Researcher: A loop histidine marks this site on a concanavalin A-like lectin/glucanase from Chaetomiaceae. The target is: MKFTVVLHAVLSAASLLPAARRSSLRRRLNTLLPHSSEDNSPRELKYDSNWAGAVLTGAGYRTVTGTIAVPTLKLPPGANSSVLHAVSAWVGIDGERDCPNAILQAGVDMFMNHSILSYWAWIEWFPSHIQYLPMSIRPGDAVTLNVTAPTLDSAVFSLTNHRTGQRDVARLTGQAPLLCGFSAEWIVEDFWASDGVPLPDFGSVPFISAQFATDSGVVGGVEDARLDGVKERADGPPVIQCFKTSWEGVMCAFQNATNP

The starting minibinder is: RSFAIEIDLDDDDNFDEFLEQFEVFMEQAEDFMEDFRRSDDPNGPRTFTLEHTDGNKEYVFTFESNGDGDGPDFIVLFTYSDNDNKIVIIL

The predicted pose of the binder on its target:
């Protein structure tokens, strides 16, 4: 069977993508608001960024991996189903204020709009654009995420969907600005909070087999990680809380705001 | 500019999947071009390679930018292969 593909300028080819997918390609505004190690607040259960999860700080971080169970999104009580809701789960290197240069990330963005759910695997070398991947994702899928920085200007991303066996392997070279290797993290992010996009009720996101490796060959899990959470308002209740489930496990849970 | 390529695949579903993957990769090329224009490091080429594997089907996208800023700034290569077919597109 013959097919003729007319290739216009790259912009013309891209115009065939769904509008919802285009809106999800916008840069996330909150990737530069990481937890500050210079803050005198208690290091555990910090709520001063849109990043919830487990964070290790140090030097020489080169690989971070973890497997997520992709949740089914639900509408929070009283929420408007015609409003886009969004959340992301990802693993990464850097993002602390001590290295404001770049953040290496791989994850899954999760969207709910008019009760239609969509899930998109992605990679990013912040502040470069996020790159969405062709991997098919459904609620309940186990997705393994791996980010590796062989050098501070390069990356290898490896994503596997265990239901389908699909794999996405991406490689970047010659990147600027450089990574530092100063943190390793497993994050659930309220990434469009500043644009007024609310969180869905994602239930929980577990990270299992959550491990890091360093340039000196040290391998470990999340035993020594700080746990961070998210509040919508500084004086309000948390909306995301996380806890360690094992030496290599973290679970982040959506919290309904209540005002009894 | 535009050009036409004829693609001969076994059925409509294989062609639709190929087209969807190709369009996703082309959108990534636009973002990569924008990132290149904003780069602080003009001295080396940037490369991006994405391999998507689904059973016996393999899609490979390669994007390379010229770091010194001369002439045509980009090479784009898209490859599809399965047990019976191989398609290469160079832009």
């Amino acid at each position: 069977m013959k097919f003729t593909v007319v290739l216009h300028a790259v912009l013309s080819a891209a115009s065939l993508l769904p509008a919802a997918r285009r809106s999800s390609l916008r840069r996330r505004l909150n990737t530069l608001l990481p937890h500050s190690s210079e803050d005198n607040s208690p290091r555990e259960l910090k709520y001063d960024s849109n990043w919830a999860g487990a964070v290790l700080t140090g030097a020489g971080y080169r690989t971070v991996t973890g497997t997520i169970a992709v949740p089914t999104l639900k509408l929070p009580p009283g929420a408007n189903s015609s409003v886009l809701h969004a959340v992301s789960a990802w693993v990464g290197i850097d993002g602390e204020r001590d290295c404001p240069n770049a953040i290496l990330q791989a994850g899954v963005d999760m969207f709910m709009n008019h009760s239609i759910l969509s899930y998109w695997a992605w990679i990013e070398w912040f502040p470069s654009h996020i790159q969405y991947l062709p991997m098919s994702i459904r609620p309940g899928d186990a997705v393994t995420l791996n980010v590796t920085a062989p050098t501070l200007d390069s990356a290898v991303f490896s994503l596997t969907n265990h239901r389908t066996g699909q794999r996405d392997v991406a490689r970047l070279t010659g990147q600027a600005p450089l990574l530092c290797g100063f943190s390793a993290e497993w994050i659930v992010e309220d990434f469009w909070a500043s644009d007024g996009v609310p969180l869905p009720d994602f239930g929980s996101v577990p990270f299992i087999s959550a491990q890091f490796a360093t340039d000196s060959g040290v391998v470990g899990g999340v035993e020594d990680a700080r746990l961070d959470g998210v509040k919508e308002r500084a004086d309000g209740p948390p909306v995301i809380q996380c806890f360690k489930t094992s030496w290599e496990g973290v679970m982040c849970a959506f919290q309904n705001a209540t005002n009894p | 500019r535009s050009f036409a390529i004829e693609i001969d695949l076994d059925d409509d579903d294989n062609f639709d999947e190929f087209l969807e993957q190709f369009e996703v990769f082309m959108e990534q090329a636009e973002d990569f071009m924008e990132d290149f224009r904003r780069s602080d490091d003009p001295n080396g080429p940037r490369t991006f390679t994405l391999e998507h594997t689904d059973g016996n089907k393999e899609y490979v996208f390669t994007f390379e930018s010229n770091g010194d800023g001369d002439g045509p700034d980009f090479i784009v290569l898209f490859t599809y292969s399965d047990n019976d077919n191989k398609i290469v597109i160079i832009l």

How do they meet?

Modeller: Every structure and binding outcome here is computed, not measured. That histidine, target H129, meets D31, E34 and D35 of the binder's helix, which also lies against target Q131 to P134. The binder's first strand pairs with target F3 to L7, and its second with target R167 to T173. Each mutant is compared with the incumbent, the best design so far.

Researcher: Does Q28L, F48Q, T53D tend to improve or spoil binding?

Modeller: It is predicted to spoil it badly, and no reliable pose emerges. In the incumbent, Q28 hydrogen-bonds to the target's Y132 backbone, which leucine's side chain cannot do. F48 covers target L172, a greasy partner less suited to glutamine, and T53 pairs with target R167. Any of these substitutions could be responsible.

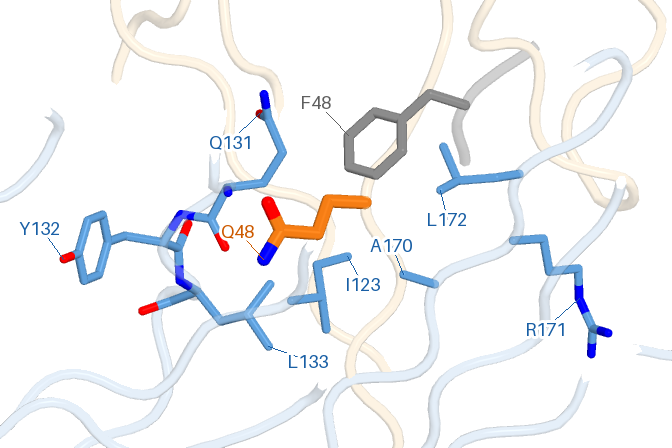
F48Q overlaid on the earlier pose near target L172, with the old side chain gray, the new orange and target residues blue. The close-ups each come from a single predicted structure, whose polar contacts are dashed; the discussion ignores those that don't recur across predictions.

Researcher: Is F3L, A4K, L50A a downgrade?

Modeller: No, a lateral move in the predictions. Position 3 loses its hold on target L7, and position 4 stays marginal. On the second strand, alanine gives up L50's packing against target L133, D168 and A170. New contacts from binder Q28, F32 and F48 may compensate.

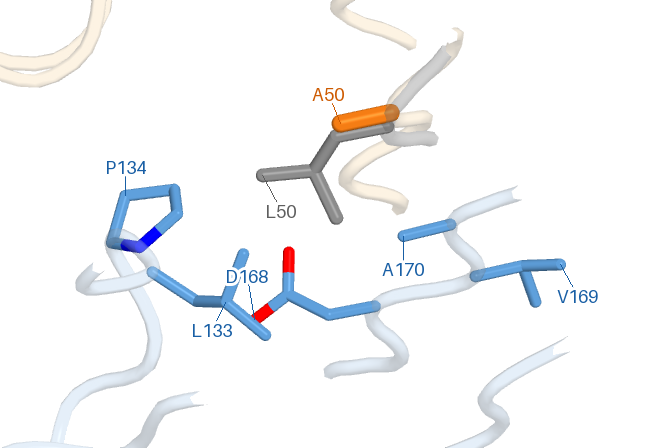
L50A beside target L133, D168 and A170.

Researcher: How would E6D, Q21V, V24Q change the interaction?

Modeller: It is expected to strengthen it, and this becomes the incumbent. D6, on the first strand, now rests against target K2. In the helix, V21 keeps the contact with target P134, a natural partner for a nonpolar side chain. Where valine only grazed target Y132, Q24 hydrogen-bonds to the backbone of Y132 and L133. Those bonds are a plausible cause, though no substitution is isolated.

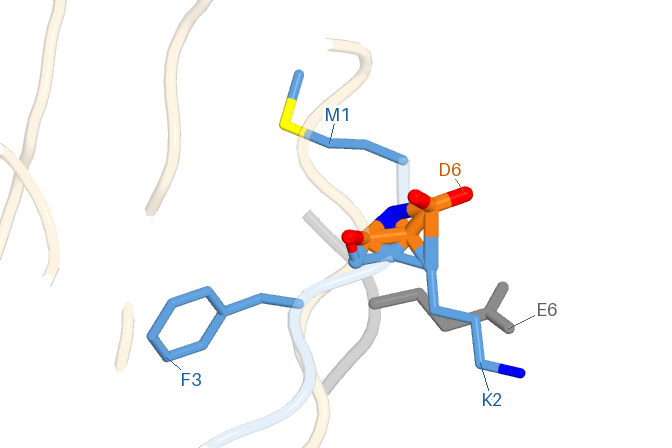
E6D near target K2, with the old binder overlaid on the new pose.

Researcher: Tell me whether S2K, F18H, E51W affects binding.

Modeller: It seems to: predicted binding weakens sharply and the binder docks differently. Position 51 leaves its backbone pairing with target V169 for L117, and the tryptophan lies against target T72, L117 and P139. It may favor a competing site, although the other substitutions, with little or no target contact, could contribute.

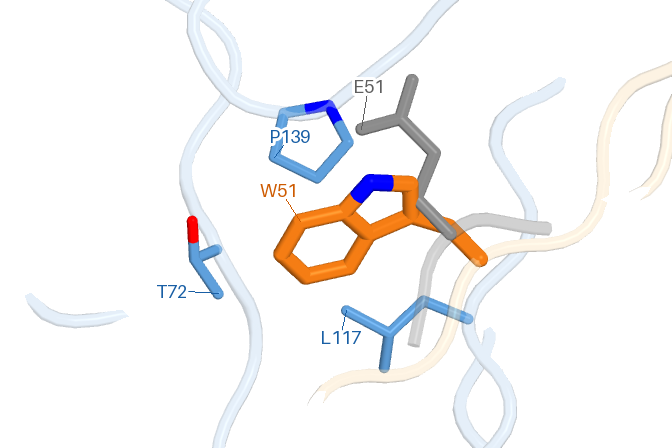
E51W among target T72, L117 and P139, with the old binder overlaid on the new pose.

Researcher: Is A4V, E23M an upgrade?

Modeller: No, a predicted sidegrade. Loop position 4 goes from grazing the target to no lasting contact, while helix position 23 trades target V10 for L11, one nonpolar neighbor for another.

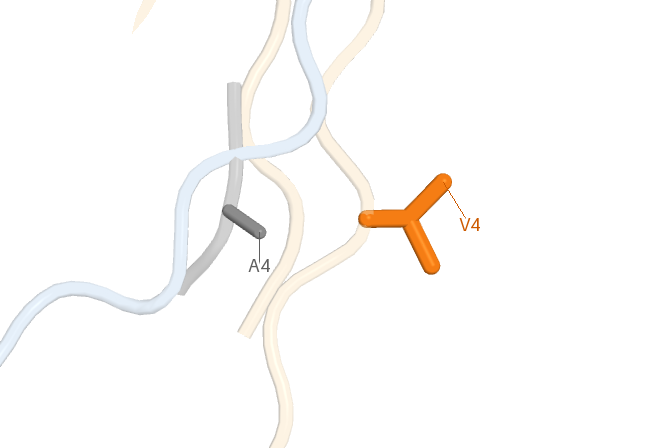
A4V with the old binder overlaid on the new pose and no target residue close enough to draw.

Researcher: Does F18M, D35N, H52N improve or spoil binding?

Modeller: The prediction is far poorer, with no dependable pose. F18 has no steady target contact, but D35 hydrogen-bonds to both the side chain and backbone of target H129. H52 bonds to target D168 and fits against P134 and Q166. Asparagine removes the charge from one and the ring from the other, so two anchors may be disturbed at once.

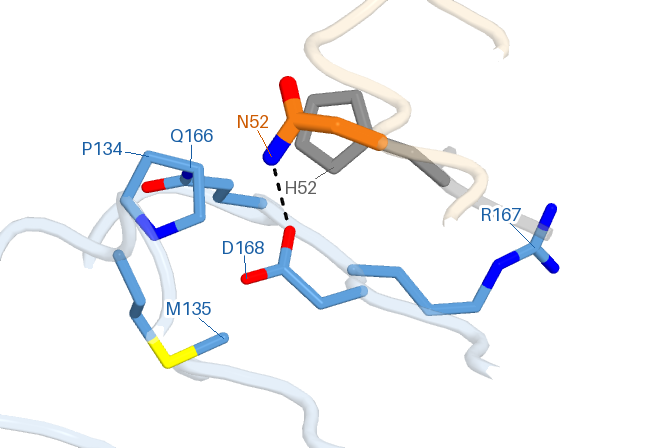
H52N beside target P134, Q166 and D168.

Researcher: Should Q28N, R46K be considered a downgrade?

Modeller: No, it is modelled as essentially level, though the pose shifts. The shorter amide at 28 still touches target Q131 and bonds to the Y132 backbone. K46 stays against target G174 and adds a bond to its backbone, while binder Q24 loses its bond to target L133. Neither substitution is kept.

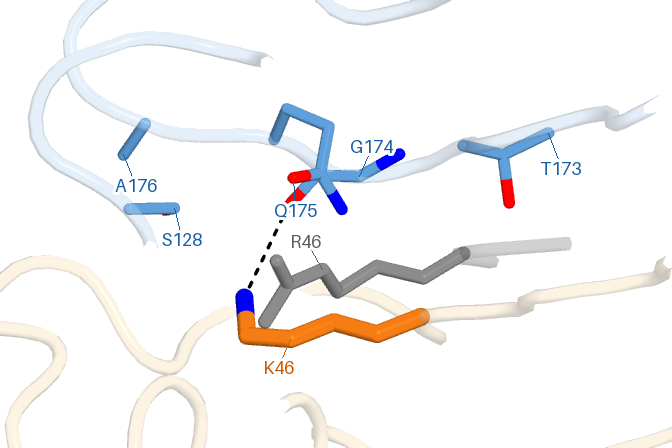
R46K near target T173, G174 and Q175.

Researcher: How would E27S, D35I, D54H change the interaction?

Modeller: It is predicted to weaken it. Position 27 has little contact to lose. Isoleucine at 35 still touches target S128 and H129 but loses both hydrogen bonds to the histidine. H54 likewise stays against target Q166 without aspartate's bond. Contact alone apparently does not replace these polar links.

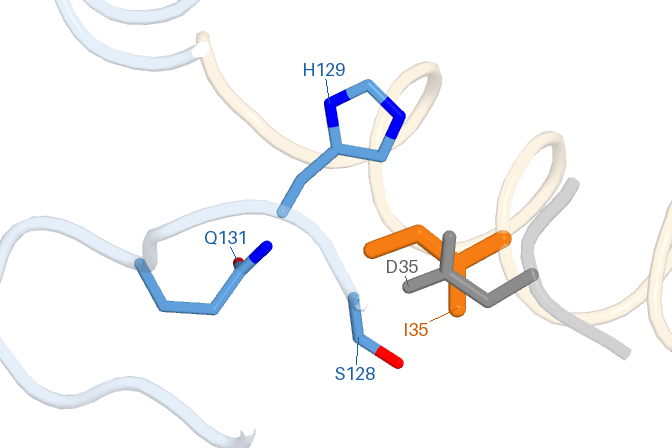
D35I beside target S128 and H129.

Researcher: Does Q28N, G44K affect binding?

Modeller: It seems to: computed binding improves, the pose shifts, and this becomes the incumbent. N28 keeps the bond to the target's Y132 backbone and adds one to Q131. Where loop glycine made no steady contact, K44 forms a salt bridge with target D153 and lies against G174. Since Q28N brings no gain alongside R46K, the lysine at 44 is the likelier contributor, though the pair may act together.

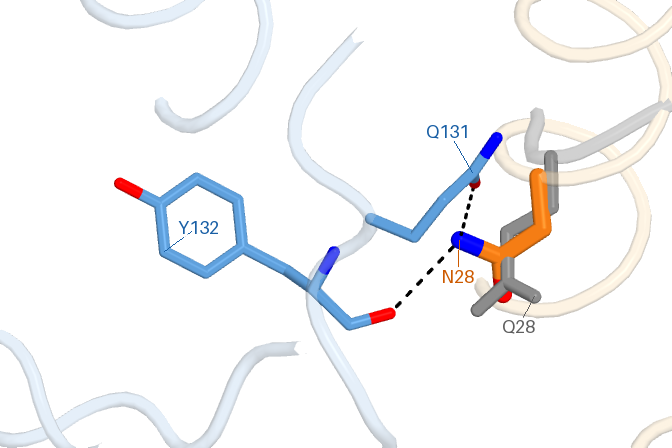
Q28N near target Q131 and Y132, with the old binder overlaid on the new pose.

Researcher: Is L9I, E27I an upgrade?

Modeller: No, more of a sidegrade in the model. Loop position 9 gains a backbone bond to target M1, and helix position 27, previously free, reaches target L11. These contacts on the target's N-terminal stretch seem to add little.

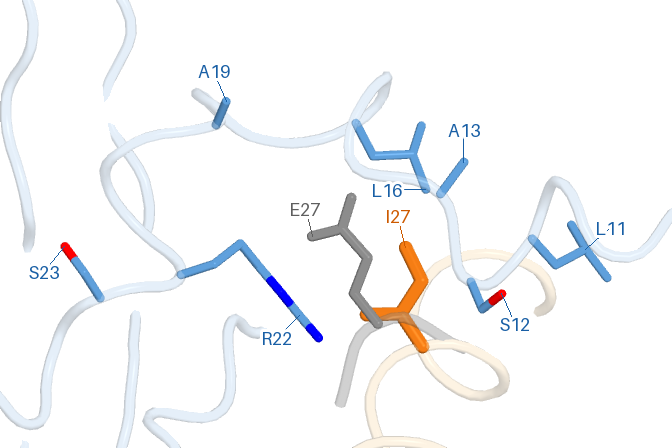
E27I near target L11.

Researcher: Does E30Q, D31N, L50F improve or spoil binding?

Modeller: The predictions suggest neither. The neutral amides give up two salt bridges, E30's with target R21 and D31's with target R27. N31 takes a hydrogen bond to target Q131 as N28 loses its own. The larger F50 keeps target L133 and A170 and also reaches I123 and Q131, so gains may offset losses.

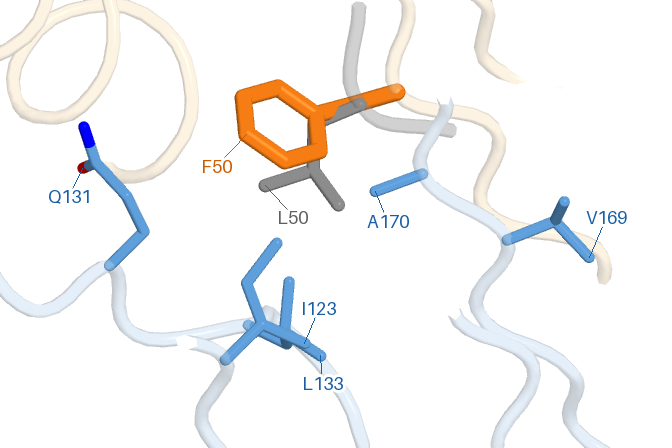
L50F among target I123, Q131, L133 and A170.

Researcher: Is D6A, L91F a downgrade?

Modeller: No, a predicted lateral move. Alanine drops D6's hydrogen bond to target T4, while the terminal phenylalanine settles on target L11, which leucine only brushes. The aspartate appears dispensable here.

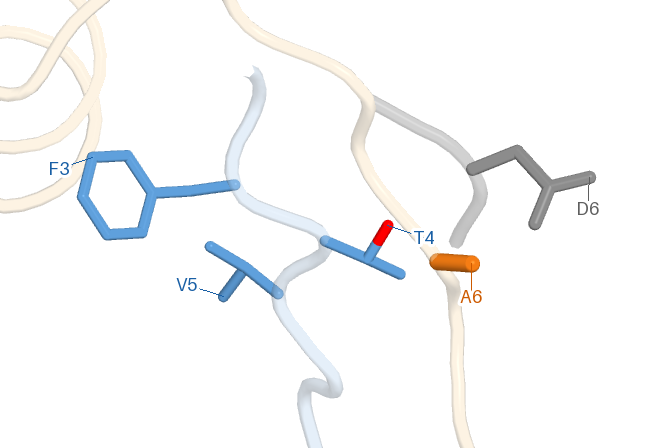
D6A beside target F3, T4 and V5.

Researcher: How would F15L, E30W, K44N change the interaction?

Modeller: It is expected to weaken it, with a shifted pose. The smaller L15 loses contact with target V5. W30 gives up the salt bridge to target R21 and finds no stable partner. N44 still hydrogen-bonds to target D153, but without the charge pairing. As E30Q is tolerated in an earlier mutant, the R21 bridge is the less likely explanation.

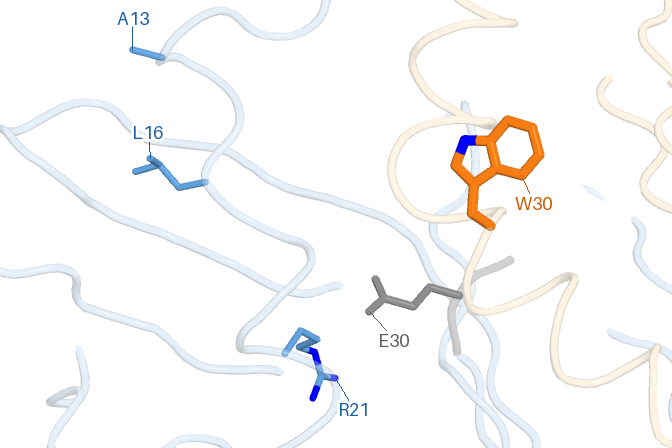
E30W near target A13, L16 and R21.

Researcher: Tell me whether E27F, F32L, D54T affects binding.

Modeller: It doesn't appear to in the predictions. F27 gains nonpolar contact with target A14 and L17, and helix position 32 moves from target L172 to Q131. Threonine at 54 preserves the hydrogen bond to target Q166, which suggests that the bond matters more than the charge.

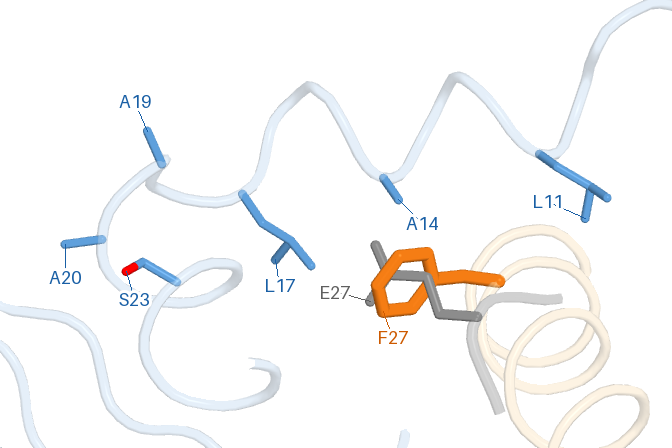
E27F near target A14 and L17.

Researcher: Is E30L, T53N an upgrade?

Modeller: No, a computed sidegrade. Leucine removes the salt bridge to target R21 at no evident cost. N53 keeps the strand pairing with target R167, which uses backbone atoms and so need not depend on threonine.

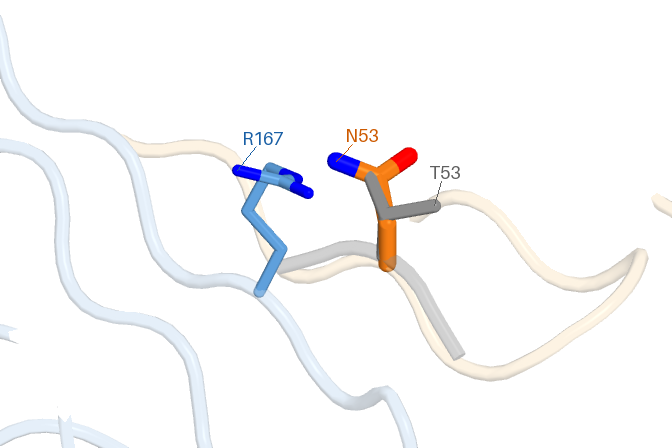
T53N beside target R167.

Researcher: Which design comes out best, and what does this target want?

Modeller: The best carries E6D, Q21V, V24Q, Q28N and G44K, and is predicted to bind better than the start, with a confidently modelled interface.

Its sequence is: RSFAIDIDLDDDDNFDEFLEVFEQFMENAEDFMEDFRRSDDPNKPRTFTLEHTDGNKEYVFTFESNGDGDGPDFIVLFTYSDNDNKIVIIL

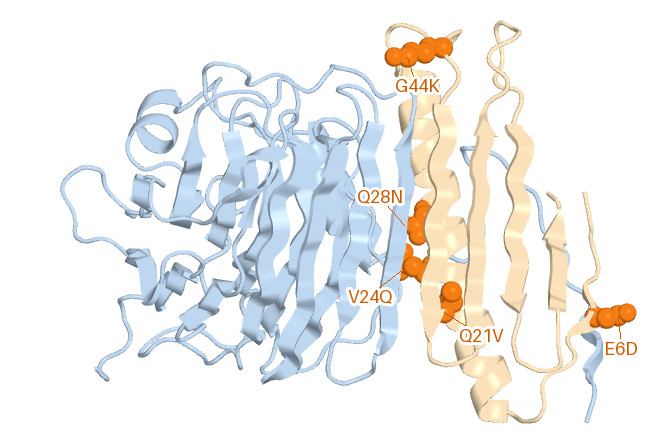
The final complex, with the target pale blue, the binder pale orange and side chains that differ from the start as orange spheres.

The predictions favor two paired strands, along target F3 to L7 and R167 to T173, with a helix supplying well-placed hydrogen bonds. That means amides at binder 24 and 28 for the target's Y132 backbone, aspartate at 35 for target H129, and lysine at 44 for target D153. They also favor histidine at 52 for target D168 and a hydrogen-bonding side chain at 54 for target Q166. Nonpolar packing comes from binder F15 on target V5, V21 and F25 on target P134, and F48 on target L172.

Binder position 50 tolerates both small and large nonpolar residues, while extra hydrophobic contact from 27 and the salt bridge from 30 seem to count for little. The predictions argue against stripping the polar anchors, making 48 polar or placing tryptophan at 51, though each warning comes from a mutant with several substitutions.